Researcher: The target is a bacterial response regulator, or possibly one domain of it. The site spans helices and loops, mixing hydrophobic side chains with charged ones.

Target sequence: MNTVLLVEDESKTAEVLKQALESEGIDVTWVSEGNAALELMDNGKFDLIILDLKLPGMTGDQTLEEIRKIDPYIDVVVYTNYQDPPVMQKLINLGVEGYISKGASADLWETVDKIKGILDPFTEDEREKLLNSVPPDTFKDI

Starting minibinder, 72 residues: SLKGRKAKKAYKNLGRLLLKKYYEAIDEGDEEGTMKEATSLAILIVAYAKLKEGELEDERFMEIVDKIIAKL

Modeller: Every structure and binding outcome here is a model's prediction of the interface, with nothing measured.

Researcher: The starting design is the current lead. What happens with I43W, I45E and R60K?

Modeller: Predicted affinity is far lower. In binder helix 2, I45 lies against the target's F122, R127, L130 and L131. Glutamate forms a salt bridge with R127 but loses both leucines, and a charge may be costly in so greasy a patch. W43 trades target T138 for F139 and I142, while K60 loses the hydrogen bond to the target's D141 backbone. Any of the three could contribute.

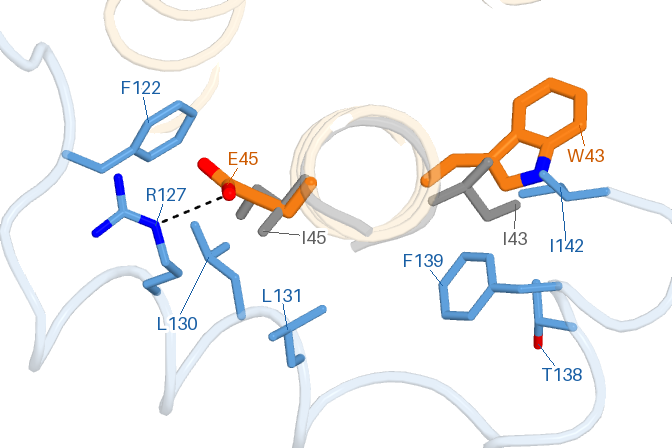
I45E and I43W near target F122, R127, L130, L131 and F139, with old side chains gray, new ones orange and target residues blue. Only one of the repeated predictions is pictured each time, with dashes for its possible hydrogen bonds; the text counts only contacts that most of the models share.

Researcher: And L19V, in helix 1?

Modeller: It is expected to reduce affinity. Leucine touches the target's P121 and F122, whereas valine reaches only F122. The shorter side chain probably covers this loop less well.

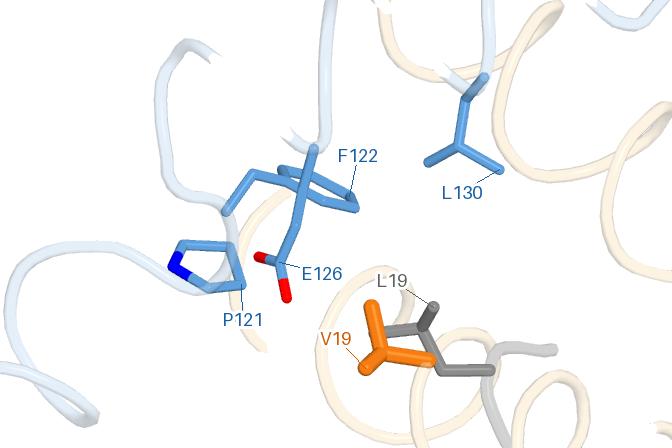
L19V beside target P121 and F122.

Researcher: What about G15W, A38K and I43S together?

Modeller: That variant is less likely to bind, by the model. W15 settles against target P121 and F122, but the binder's Y11 loses its packing on both, suggesting competition for space. K38 adds contact with target L130, S133 and V134, while S43 gives up the packing against target T138.

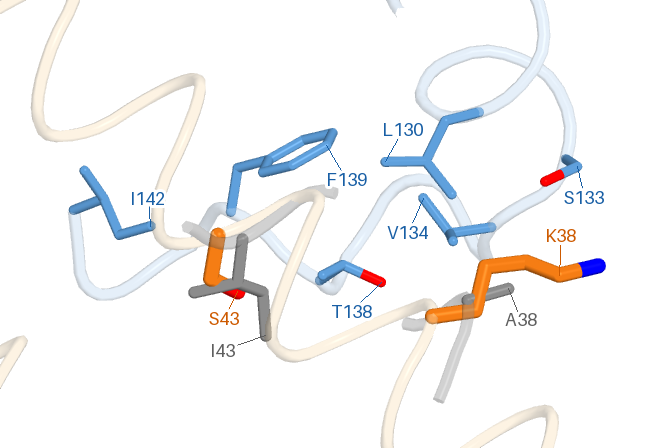
A38K and I43S with target L130, S133, V134 and T138.

Researcher: How does the step with G4M, L41A and L72Q fare?

Modeller: Predicted binding is improved, and this becomes the current lead. A41 still meets target F122 and L130, while M4 and Q72 have no stable partner on the target. Binder Y11, L19 and A42 gain contacts with target D120, E126 and L131, respectively, though Y11 and R16 each lose a hydrogen bond. A smaller residue 41 may let the helices seat better, but its effect is not isolated.

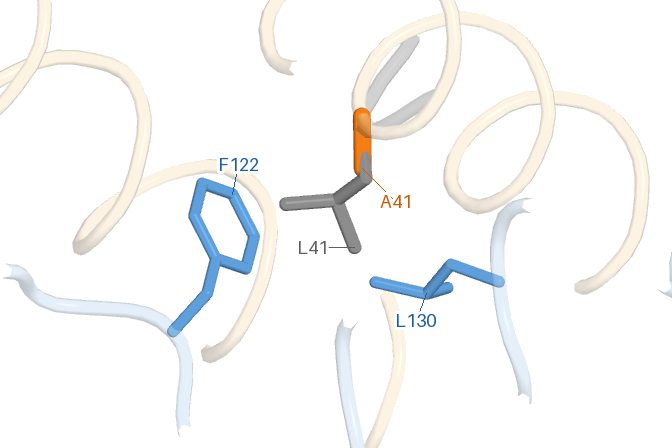
L41A against target F122 and L130.

Researcher: From there, what do S1T, L2V and Y22L do?

Modeller: Predicted binding is essentially unchanged, so the lead stays. T1 sits clear of the target, V2 loses target Y73, and L22 only grazes target L130, where tyrosine rested. These contacts appear to contribute little.

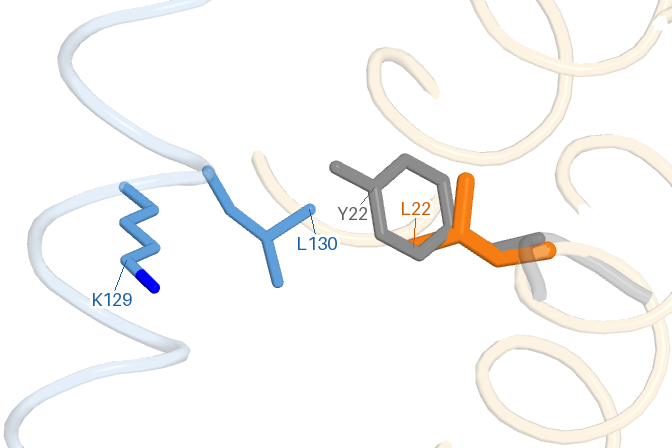
Y22L near target K129 and L130.

Researcher: And R5V, Y23R and A38L?

Modeller: Predicted affinity stays about level, and they are not kept. Binder R5 forms a salt bridge with target D71, bonds to the F46 backbone and lies along Y73 and I74; valine retains only Y73. Meanwhile, R23 replaces a hydrogen bond to target E126 with a salt bridge, and L38 meets target L130 and S133. Gains and losses may cancel.

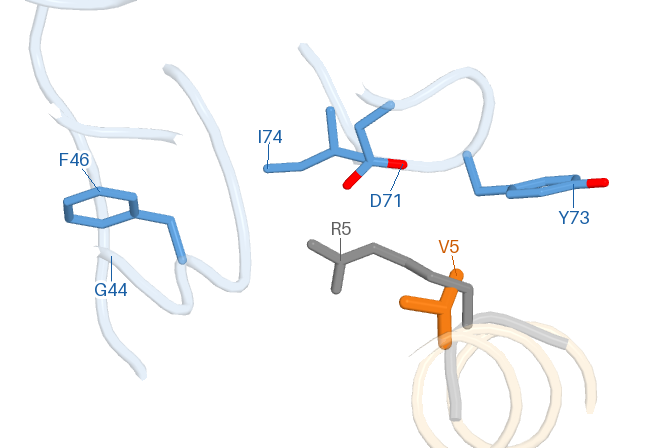
R5V with target F46, D71, Y73 and I74.

Researcher: What comes of L2V, L19Q and A42L?

Modeller: Predicted binding is reduced. Q19 adds hydrogen bonds to target E126 and the P121 backbone, and L42 extends to target L130 and I142, while V2 only brushes target Y73. However, binder I45 loses target L130 and L131, and binder I43 loses T138. The larger residue 42 may gain its contacts at its neighbours' expense.

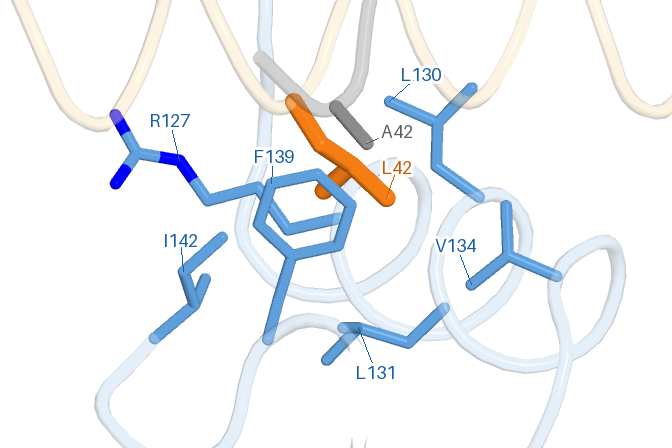
A42L among target L130, L131, V134, F139 and I142.

Researcher: What about S1D alone?

Modeller: It makes no real difference to predicted affinity and is left behind. Serine only skims target N43 and G44, and aspartate finds no lasting partner.

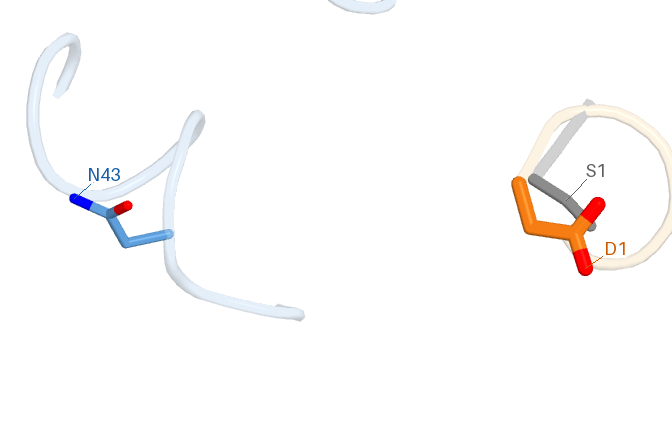
S1D near target N43.

Researcher: And K8V?

Modeller: This mutation is expected to enhance affinity, and it joins the current lead. Binder K8 had a salt bridge and a backbone hydrogen bond with target D47, while valine makes no steady contact. The binder's K52 now pairs with D47 instead. That replacement may offset the loss, although it does not fully explain the gain.

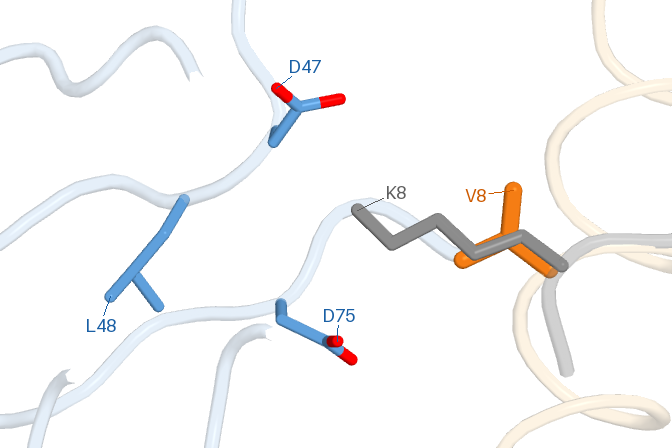
K8V near target D47, L48 and D75.

Researcher: How do R16W, M35Y and L56P fare?

Modeller: The variant is far less likely to bind, by the model, which cannot place it reliably on the target. All three original residues touch the target only lightly, so lost contacts offer little explanation. Bulky rings might crowd the interface, or proline might distort the binder's loop.

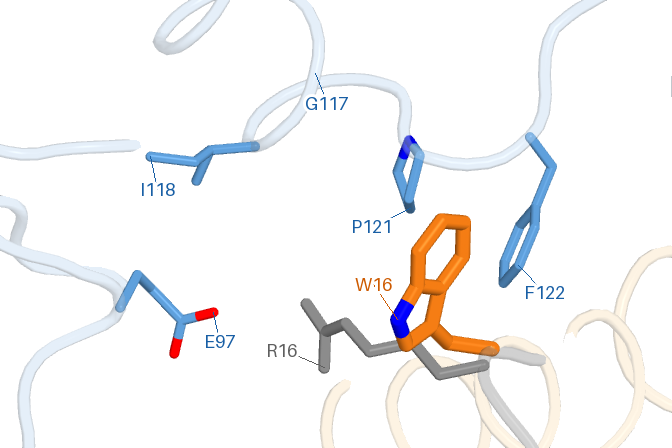
R16W with target E97, G117, I118 and P121.

Researcher: What does R5I do by itself?

Modeller: Predicted affinity is lower. Isoleucine keeps target Y73 but loses I74, the D71 salt bridge and the F46 backbone bond. A purely hydrophobic side chain seems poorly suited beside that aspartate. R5V had the same losses, perhaps masked by its companion mutations.

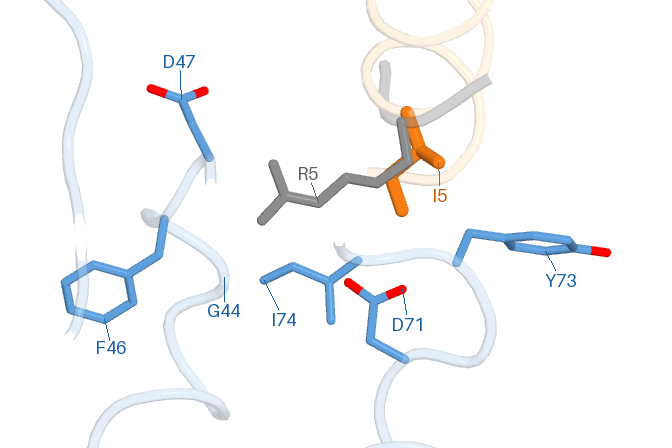
R5I beside target F46, D71, Y73 and I74.

Researcher: And K36N, in helix 2?

Modeller: Predicted binding is about the same, and the lead stands. Neither side chain engages the target consistently.

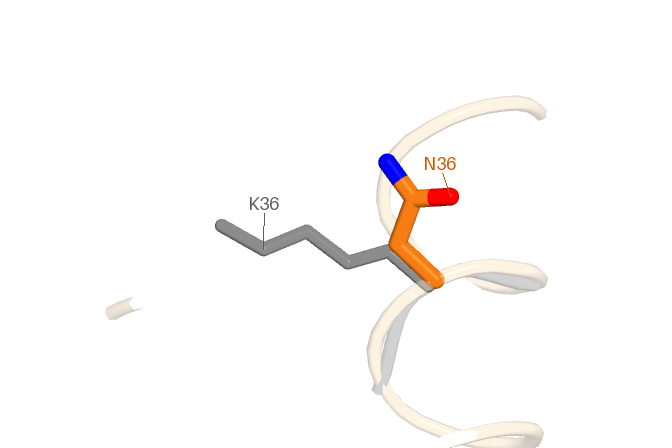
K36N, with no target residue close enough to be drawn.

Researcher: What about R5Y, Y11F and V46L?

Modeller: Together they are expected to reduce affinity. Y5 holds only target Y73. F11 preserves the packing against target D120, P121 and F122 but lacks the hydroxyl that bonded to D120. L46 meets target F139 and I142 just as valine did. The missing polar contacts are plausible causes, though binder K12 and L19 also slip off target P121.

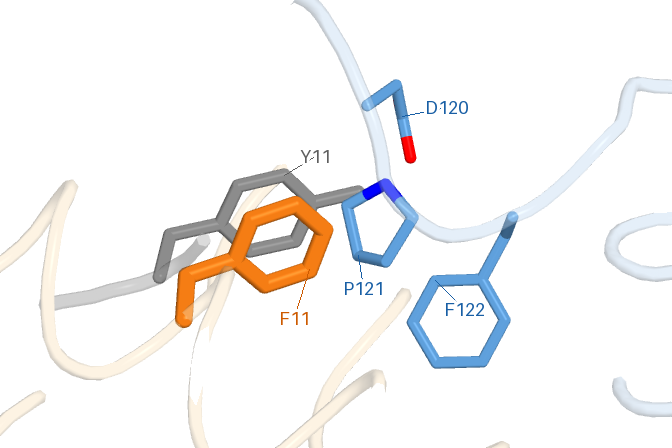
Y11F against target D120, P121 and F122.

Researcher: How does the step with K12I, A47P and L56F turn out?

Modeller: Predicted binding is greatly reduced, and no trustworthy bound arrangement emerges. Binder K12 had a salt bridge with target D75 and a hydrogen bond to the I118 backbone, neither of which an isoleucine side chain can make. A47 and L56 only brushed target I142, but a proline at 47 could disrupt helix 2. These effects cannot be separated here.

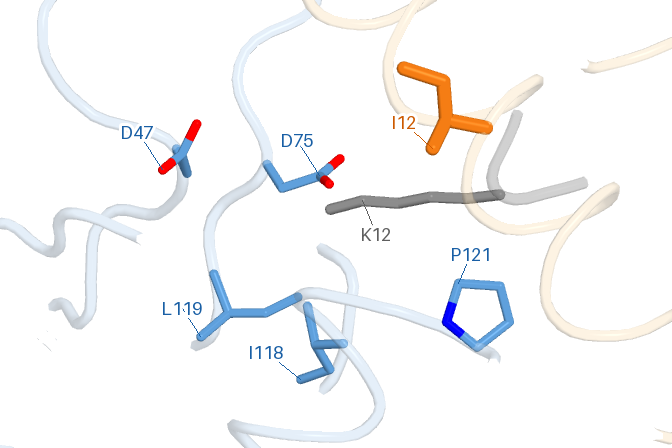
K12I laid onto the earlier design's pose, near target D75, I118, L119 and P121.

Researcher: And K50G?

Modeller: Modelled affinity hardly moves, so the lead keeps its lysine. Glycine loses the packing and backbone hydrogen bond with the target's terminal I142, which suggests that those contacts are dispensable.

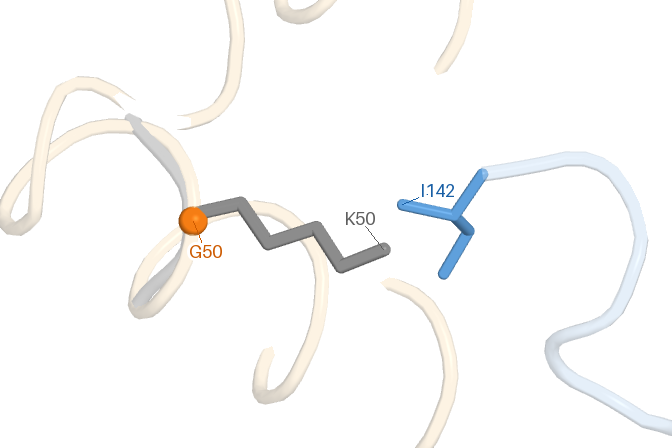
K50G beside target I142.

Researcher: What happens with K12M?

Modeller: The binder becomes less likely to bind, by the model. Methionine still lies against target L119 and P121, and adds D120, but the D75 salt bridge and I118 backbone bond disappear. Since it roughly preserves lysine's shape, the charged tip is probably what matters.

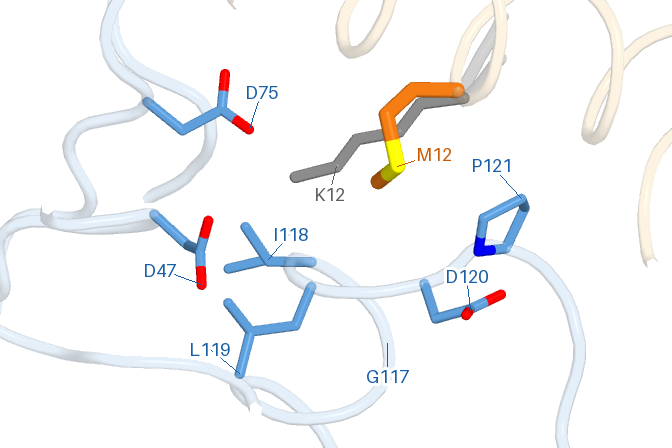
K12M with target D75, I118, L119, D120 and P121.

Researcher: And L2V on its own?

Modeller: Predicted binding is effectively unchanged, and the mutation is not carried forward. Valine rests on target Y73 as leucine does, so the extra length seems unnecessary.

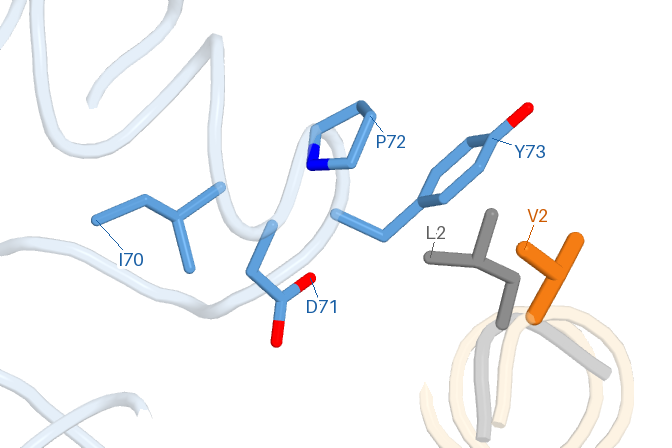
L2V near target D71, P72 and Y73.

Researcher: What about R5S?

Modeller: Predicted affinity is higher, making this the current lead. Serine gives up target F46 and I74, but keeps Y73 and forms a hydrogen bond with D71. Binder L2 also gains contact with D71. Valine, isoleucine and tyrosine all lost that aspartate, so the benefit may come from keeping a polar link with less bulk than arginine.

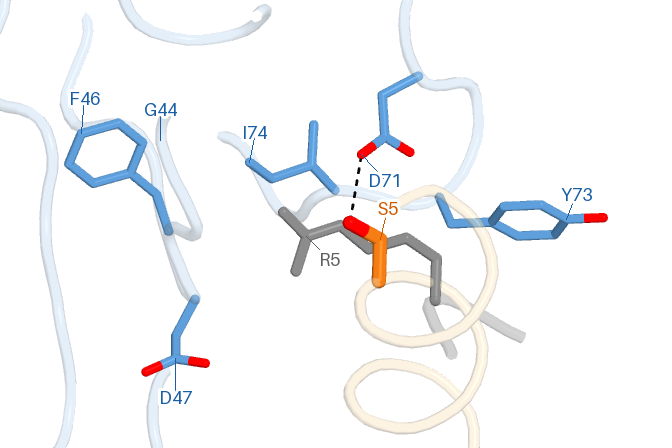
R5S beside target F46, D71, Y73 and I74.

Researcher: Which design is best overall?

Modeller: The one carrying G4M, R5S, K8V, L41A and L72Q. Its predicted binding is far better than the start's, and its interface is modelled with confidence.

Final sequence: SLKMSKAVKAYKNLGRLLLKKYYEAIDEGDEEGTMKEATSAAILIVAYAKLKEGELEDERFMEIVDKIIAKQ

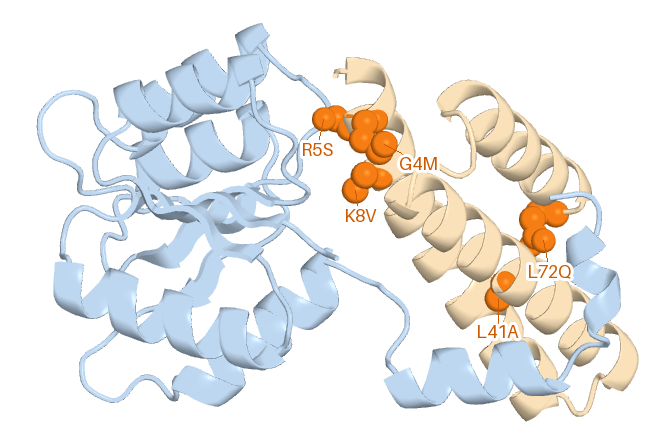
The whole final complex, with the target pale blue, the binder pale orange and side chains that differ from the start as orange spheres.

Researcher: So what does this target want from a binder?

Modeller: The predictions favor a hydrophobic centre bordered by well-placed polar groups. On binder helix 2, small A41 and A42 sit with larger I43, I45 and V46 over the target's F122, L130, L131, V134, T138, F139 and I142, though the evidence for those sizes comes from combined mutations. On helix 1, binder L19 and Y11 cover target P121 and F122, with the tyrosine hydroxyl reaching D120.

Single mutations give the clearest preferences: leucine over valine at 19, lysine at 12 for target D75, a small polar serine at 5 for target D71, and valine over lysine at 8, with binder K52 serving target D47. Binder positions 1, 2, 36 and 50 tolerate the substitutions tried.

The predictions argue against removing the charge at 12, shortening 19 or placing isoleucine at 5. More tentatively, they disfavor a charge at 45, extra bulk at 15, 16 or 42, and proline at 47 or 56.